# Shaping a Minibinder for Signal Peptidase I

The starting design was a 90-residue minibinder modelled against signal peptidase I from Paenibacillaceae, possibly a single domain of that protein.

Target sequence: MKQKNDAPLFIFVEQIIHKKGWIEIPAHGSSMYPLIREGNICRFHQVQHKKIRKGDVILFHSSSGELIAHRLHTFVQQQDKELYLCKGDSNLGMDEPISFKQILGVLYSIRKTRKDILMTDLRIALWSKAMVTLPFLSRGVNRYLSRKKAQATRGTAI

Starting binder: MKITKEILLEFLDNGVFVSKERKGDIVYPKEIDMSVDLNDEDQIQEFYDVASDYSDYQLGLHEEYLKLGKEFYGEDVTDADVYYFLRSLR

Here is the predicted structure of the unmutated complex.
Amino acid sequence: MKQKNDAPLFIFVEQIIHKKGWIEIPAHGSSMYPLIREGNICRFHQVQHKKIRKGDVILFHSSSGELIAHRLHTFVQQQDKELYLCKGDSNLGMDEPISFKQILGVLYSIRKTRKDILMTDLRIALWSKAMVTLPFLSRGVNRYLSRKKAQATRGTAI
Amino acid sequence: MKITKEILLEFLDNGVFVSKERKGDIVYPKEIDMSVDLNDEDQIQEFYDVASDYSDYQLGLHEEYLKLGKEFYGEDVTDADVYYFLRSLR
């Protein structure tokens, strides 16, 4: 049997969300730090067209088929097509624009060590709004992570 | 049972803990967002309790996605396929 089947992983994710209405999958990397940390288990719910708002964290696939969870910052209307501009909270620049067909779900909750955090929680909603409206916050988070990596490299001697 | 330093370190080396930092006797697996002092038996026990819950949840996801993966892709889906899927979200 093939090691790789005919469908890319984002189709598998899409089918799970269609069947169950949601998917849980661990996140990796630091692009959504501090909201989402390495290993946090993210629950994404099925999304409806025109129900997506600025500040939502959306699960989408890139043009190369990679699964990504980043924050929606703005929309661009192009004739008969809506484009979505997303960015990781710790990233300095926007991702490539995506179409609605690339959107797989919207972040509902994050399972931390001992509790779930809901995206509707007041503190989280305020953070979401701040990240969209105050670009210096992303720069601050990016700088903090860059300094932290430099300290870790010096400390581990690797 | 009583969790020793050696038991904890072996537990942290399983496949669910991908990223961990260590400074001497202080260990910090990023997935748990807790540090543990390997010289403190109470911290070792508390950390193990939290880390085992995380590991159990991850293993539950693995079992579910192995089943769903076999249903979607075919019975030749392996544990390795699921392992890489669970690490695919960036």

The binder's second helix lay across the target's strands at E24, P26 and I41 and continued along the target helix bearing F12 and I16. Its third helix met the same target helix, and its tail reached between target H28 and L67. Every effect on binding described here was computed by a model that predicts structures and assesses their interfaces; neither structures nor outcomes were measured.

## The helical face and the tail

The first candidate carried the binder mutations I32→S, Y73→Q and L89→N, and was predicted to be severely damaging. Binder L89 had nestled among target I25, A27, F44, L67, I68 and A69. Polar asparagine, a poor match for such oily surroundings, kept only I25 and L67. Binder Q73 left target F12, and the pose shifted.

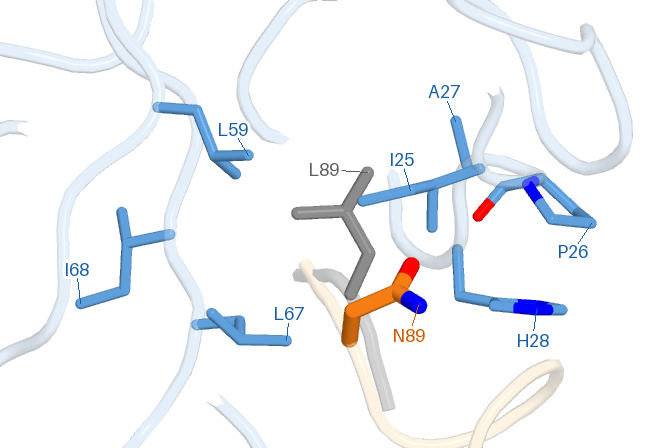
L89→N near target I25, H28 and L67, with the old side chain gray, the new one orange and target residues blue. These views use one predicted model apiece and draw its polar contacts as dashes; the discussion ignores those that don't recur across predictions.

Next came F72→Y, Y73→F and S88→F, predicted to impair binding greatly. Both original rings had rested against target F12, and binder Y73 had hydrogen-bonded to the backbone of target A7 and P8. Losing its hydroxyl may have mattered, but the model could not place this binder reliably.

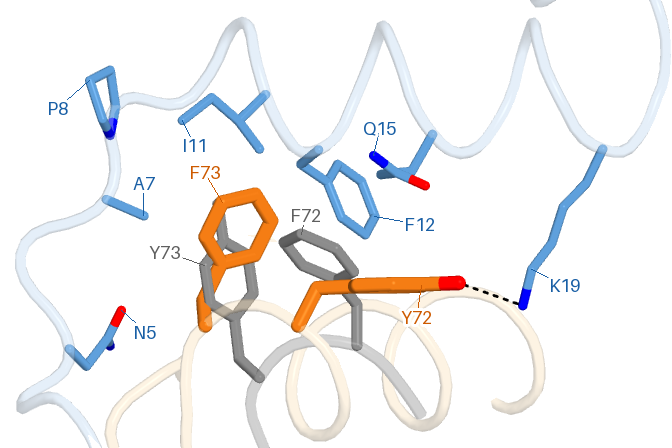
Y73→F and F72→Y near target A7, P8, F12 and Q15.

Combining E31→N, Y57→R and Y73→M was predicted to be highly damaging. This removed the rings lying against target I41 and F12 and introduced a positive charge where tyrosine had touched target R111. The pose was too uncertain to interpret.

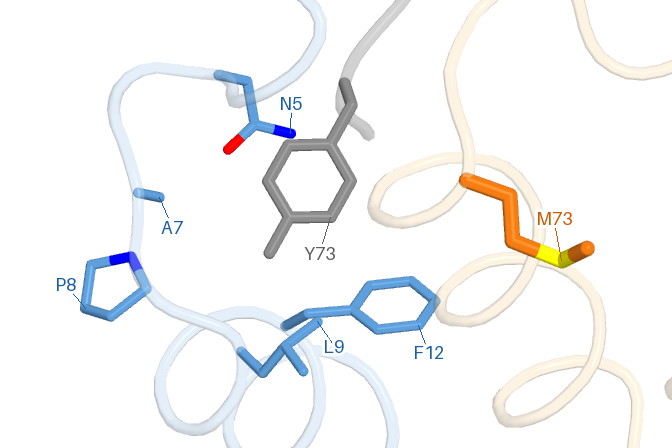
Y73→M, overlaid on the earlier pose, near target A7, P8 and F12.

With E31→D, Q58→A and L86→F, the prediction was impaired binding. Binder F86 still touched target P26 but lacked leucine's backbone hydrogen bond to target H28, while the shorter D31 and A58 made little contact. Any of these could have contributed.

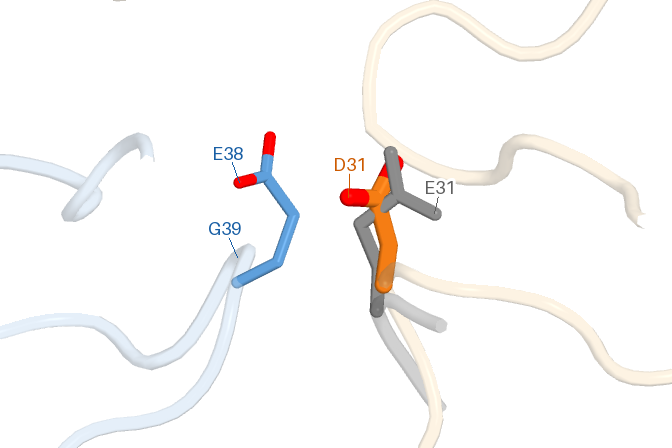
E31→D near target E38 and G39.

The set Y73→F, L89→I and R90→V was predicted to be very damaging. The original tail had paired backbone to backbone with target H28 and L67. Side chains that branch close to the backbone might fit there poorly, though no dependable pose emerged and Y73 also lost its hydroxyl.

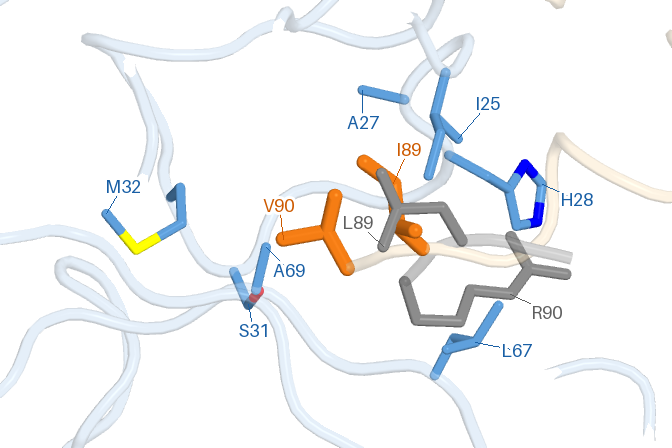
L89→I and R90→V near target I25, H28, L67 and A69.

## The helices over the target's strands

I32→K, L61→Y and G69→P together were predicted to impair binding sharply. Binder L61 had fitted against target P26 and I41. Tyrosine might crowd that spot, and proline could disrupt the helix, but the binder's placement remained unresolved.

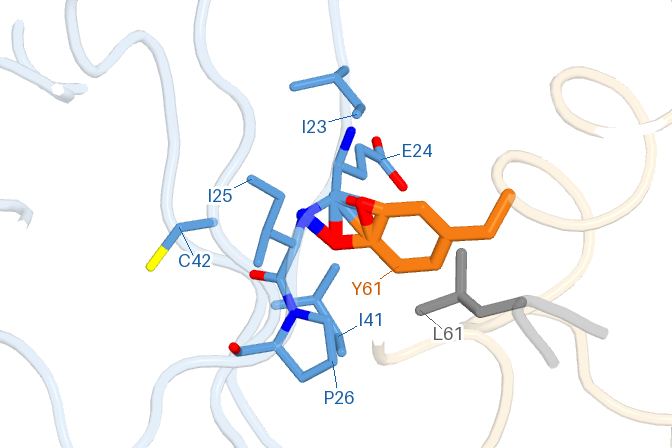
L61→Y near target E24, P26 and I41.

On its own, Y65→E was predicted to be severely damaging. The tyrosine had covered target I16 and I23 while hydrogen-bonding to the backbone of target E24. No reliable pose remained, plausibly because glutamate put a charge on a hydrophobic patch and could not donate that bond.

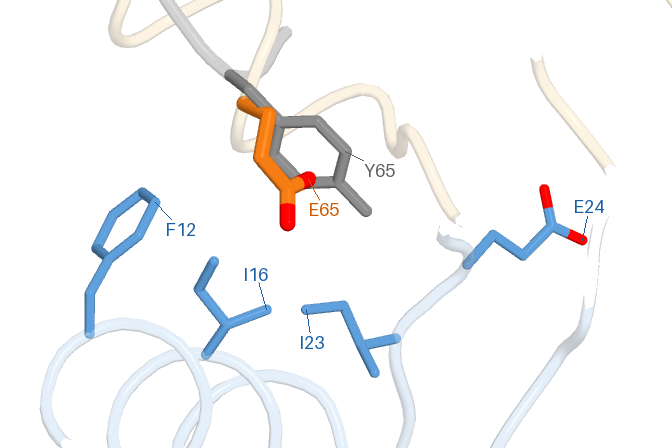
Y65→E, overlaid on the earlier pose, near target F12, I16, I23 and E24.

For M34→I, L61→Q and Y73→D, the model predicted greatly impaired binding. Binder M34 had made no lasting contact, but L61 and Y73 had covered nonpolar target residues, including I41 and F12. Polar replacements probably suited those surfaces badly, although there was no trustworthy pose to check.

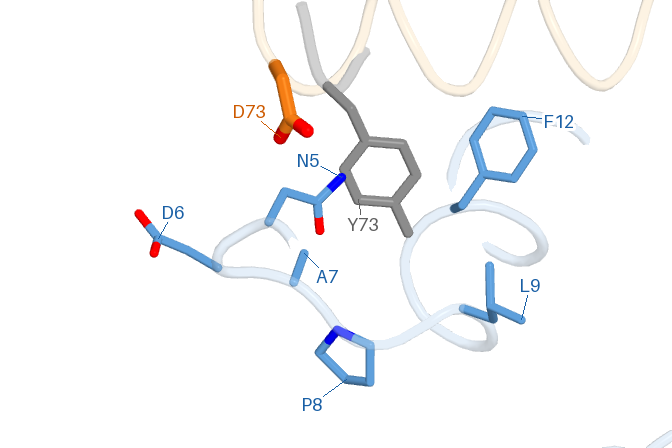
Y73→D, overlaid on the earlier pose, near target N5, A7 and F12.

The single mutation L86→W was predicted to be damaging. Tryptophan reached target I25 as well as P26, yet the backbone hydrogen bond to target H28 disappeared, as it had with phenylalanine. A bulky ring here may push the backbone out of position.

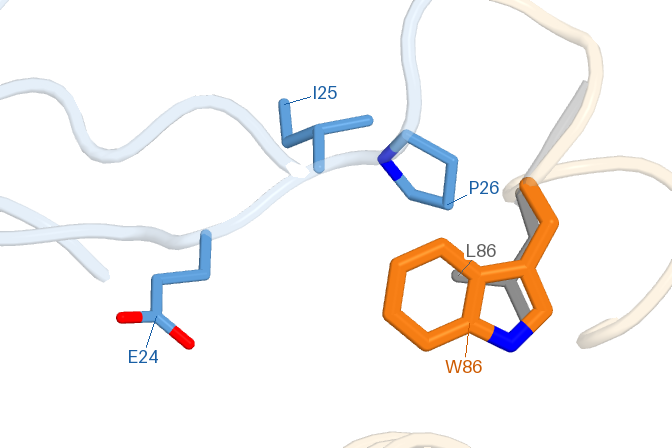
L86→W near target E24, I25 and P26.

Y57→Q was predicted to be tolerated. Glutamine kept contact with target I41 but gave up target R111 and the hydrogen bond to target E24, suggesting that those interactions were dispensable.

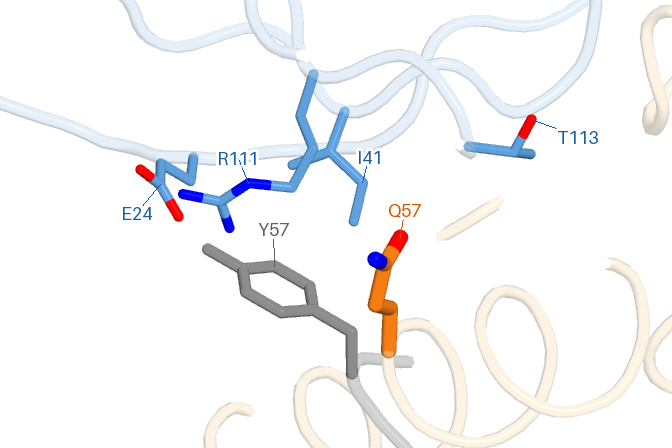
Y57→Q near target E24, I41 and R111.

Tried alone, E31→D left predicted binding about the same. The shorter acid withdrew from the like-charged target E38, but binder D33 lost its salt bridge to target R37, perhaps offsetting any relief. The starting design was still the best design so far.

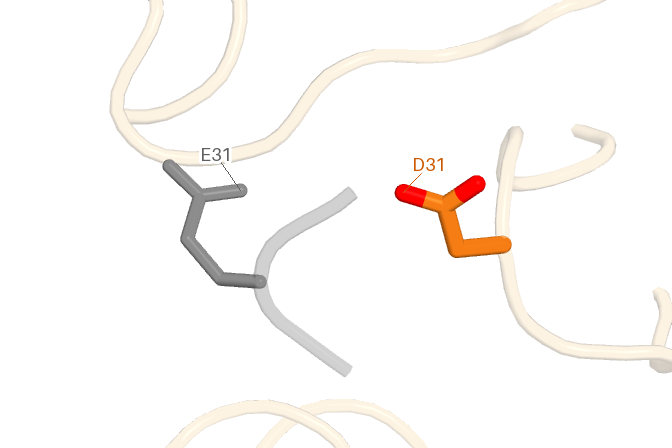
E31→D, with the old binder overlaid on the new pose and no target residue near enough to draw.

Q58→Y was predicted to improve binding. Glutamine had only grazed target P26, G39 and I41, whereas tyrosine settled against P26. Aromatic rings pack well on proline, a likely explanation, though other contacts also rearranged. This became the best design so far, and Y58 was carried forward.

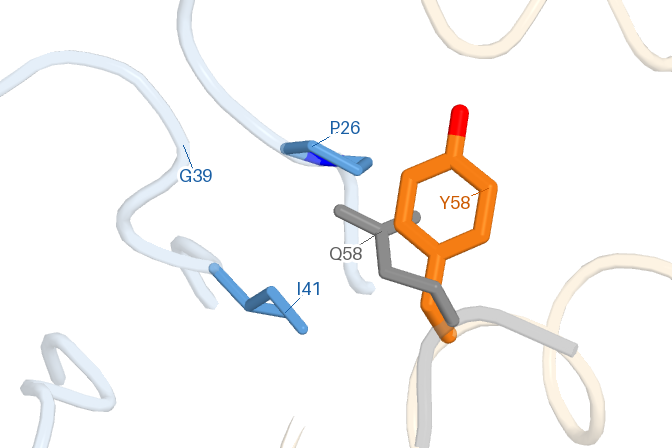
Q58→Y near target P26, G39 and I41.

## The charged rim

On that background, L68→P, E71→Q and R90→I were predicted to be highly damaging. Binder L68 had leaned on target F12, I16 and K19, E71 had formed a salt bridge with that lysine, and R90 had paired with the target backbone. Proline may have distorted the helix, but the model found no convincing placement.

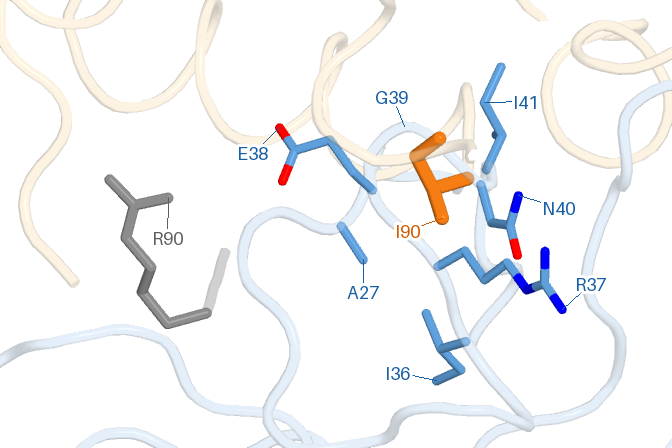
R90→I, overlaid on the earlier pose, near target A27, R37, E38 and G39.

The charge reversal E64→K was predicted to be tolerated. The salt bridge to target K20 vanished and lysine merely brushed target W22, so that ion pair probably contributed little. The mutation was not kept.

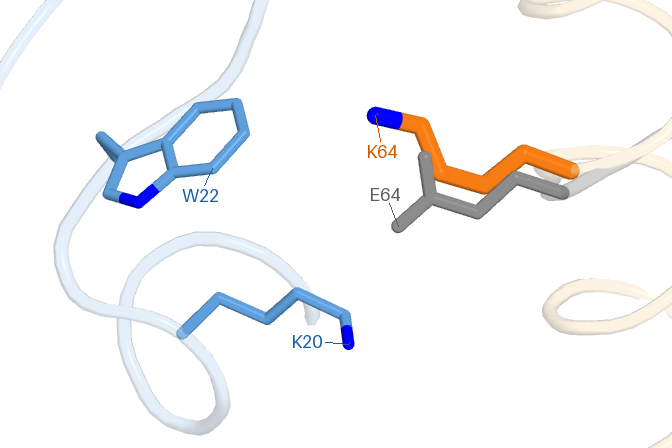
E64→K near target K20 and W22.

P29→S, Q43→E and D53→E were together predicted to be advantageous. None of these positions had steadily touched the target. Now the longer E53 formed a salt bridge with target R114, while binder E46 lost its own. That exchange may have helped, but no mutation was tested separately. All three entered the best design so far.

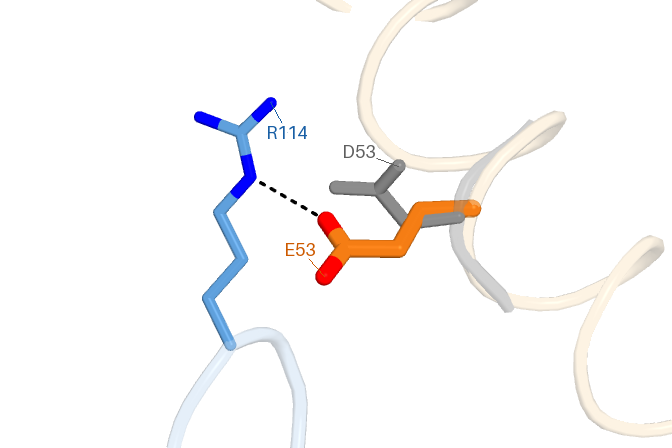
D53→E near target R114.

## Around target F12

The candidate with Y28→W, L61→H and G69→F was predicted to impair binding strongly. Binder H61 hydrogen-bonded to target E24 but lost leucine's contact with target I41. Binder F69 reached target L9 and F12, W28 stayed clear, and the pose moved. The added bulk may have displaced the helix.

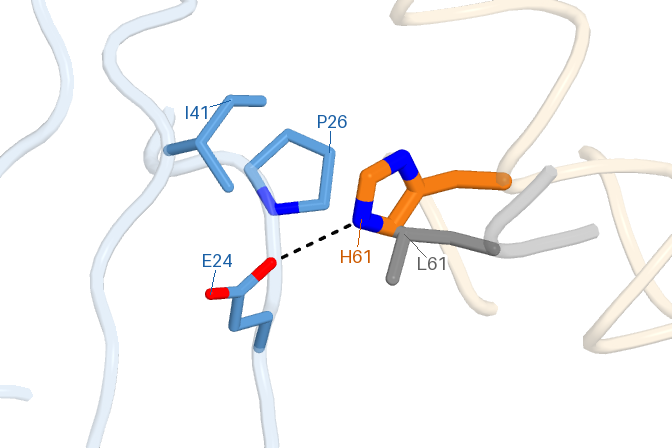
L61→H near target E24, P26 and I41.

I32→L, F72→V and F85→L were predicted to be tolerated. Binder L32 retained the backbone hydrogen bond to target T113, which needs no particular side chain. Binder V72 kept only target Q15, and L85 kept target L9 and F12 while losing V13 and I23. The contacts did not explain why this cost so little, and the mutations were not retained.

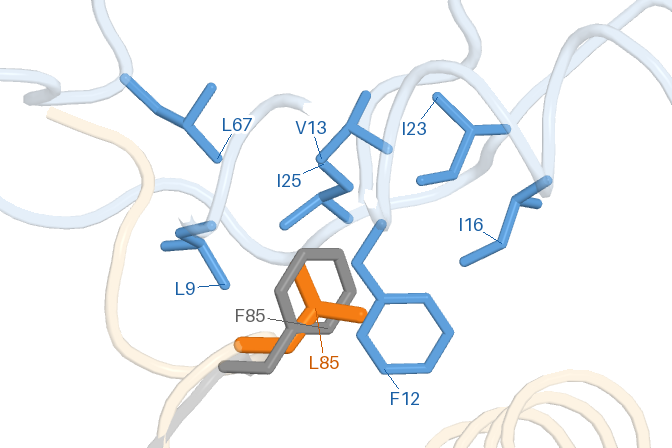
F85→L near target L9, F12, V13 and I23.

## The whole interface

The best design overall carried P29→S, Q43→E, D53→E and Q58→Y, which together were predicted to improve binding greatly over the start, with a confidently modelled interface.

Final binder: MKITKEILLEFLDNGVFVSKERKGDIVYSKEIDMSVDLNDEDEIQEFYDVASEYSDYYLGLHEEYLKLGKEFYGEDVTDADVYYFLRSLR

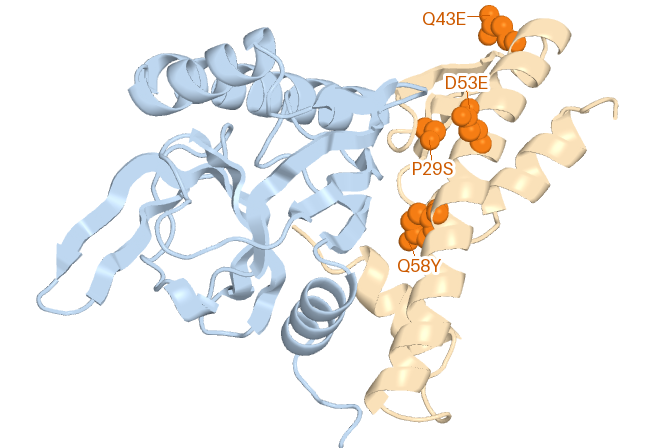
The final complex, with the target pale blue, the binder pale orange and side chains that differ from the start as orange spheres.

The predictions favored a hydrophobic center secured by hydrogen bonds to the target. Single mutations supported binder Y65 over target I16, Y58 against target P26, and leucine rather than a large ring at binder position 86. Less directly, combined mutations favored keeping binder L61 on target I41, Y73 on target F12 and L89 in its nonpolar pocket, with the tail's backbone pairing intact and a glutamate at 53 reaching target R114.

Binder positions 31, 32, 57, 64, 72 and 85 each accepted a substitution with little predicted change. The predictions argued against a negative charge at 65 and, more tentatively, against polar replacements at 61 or 89, prolines within the second helix, and extra bulk at 69.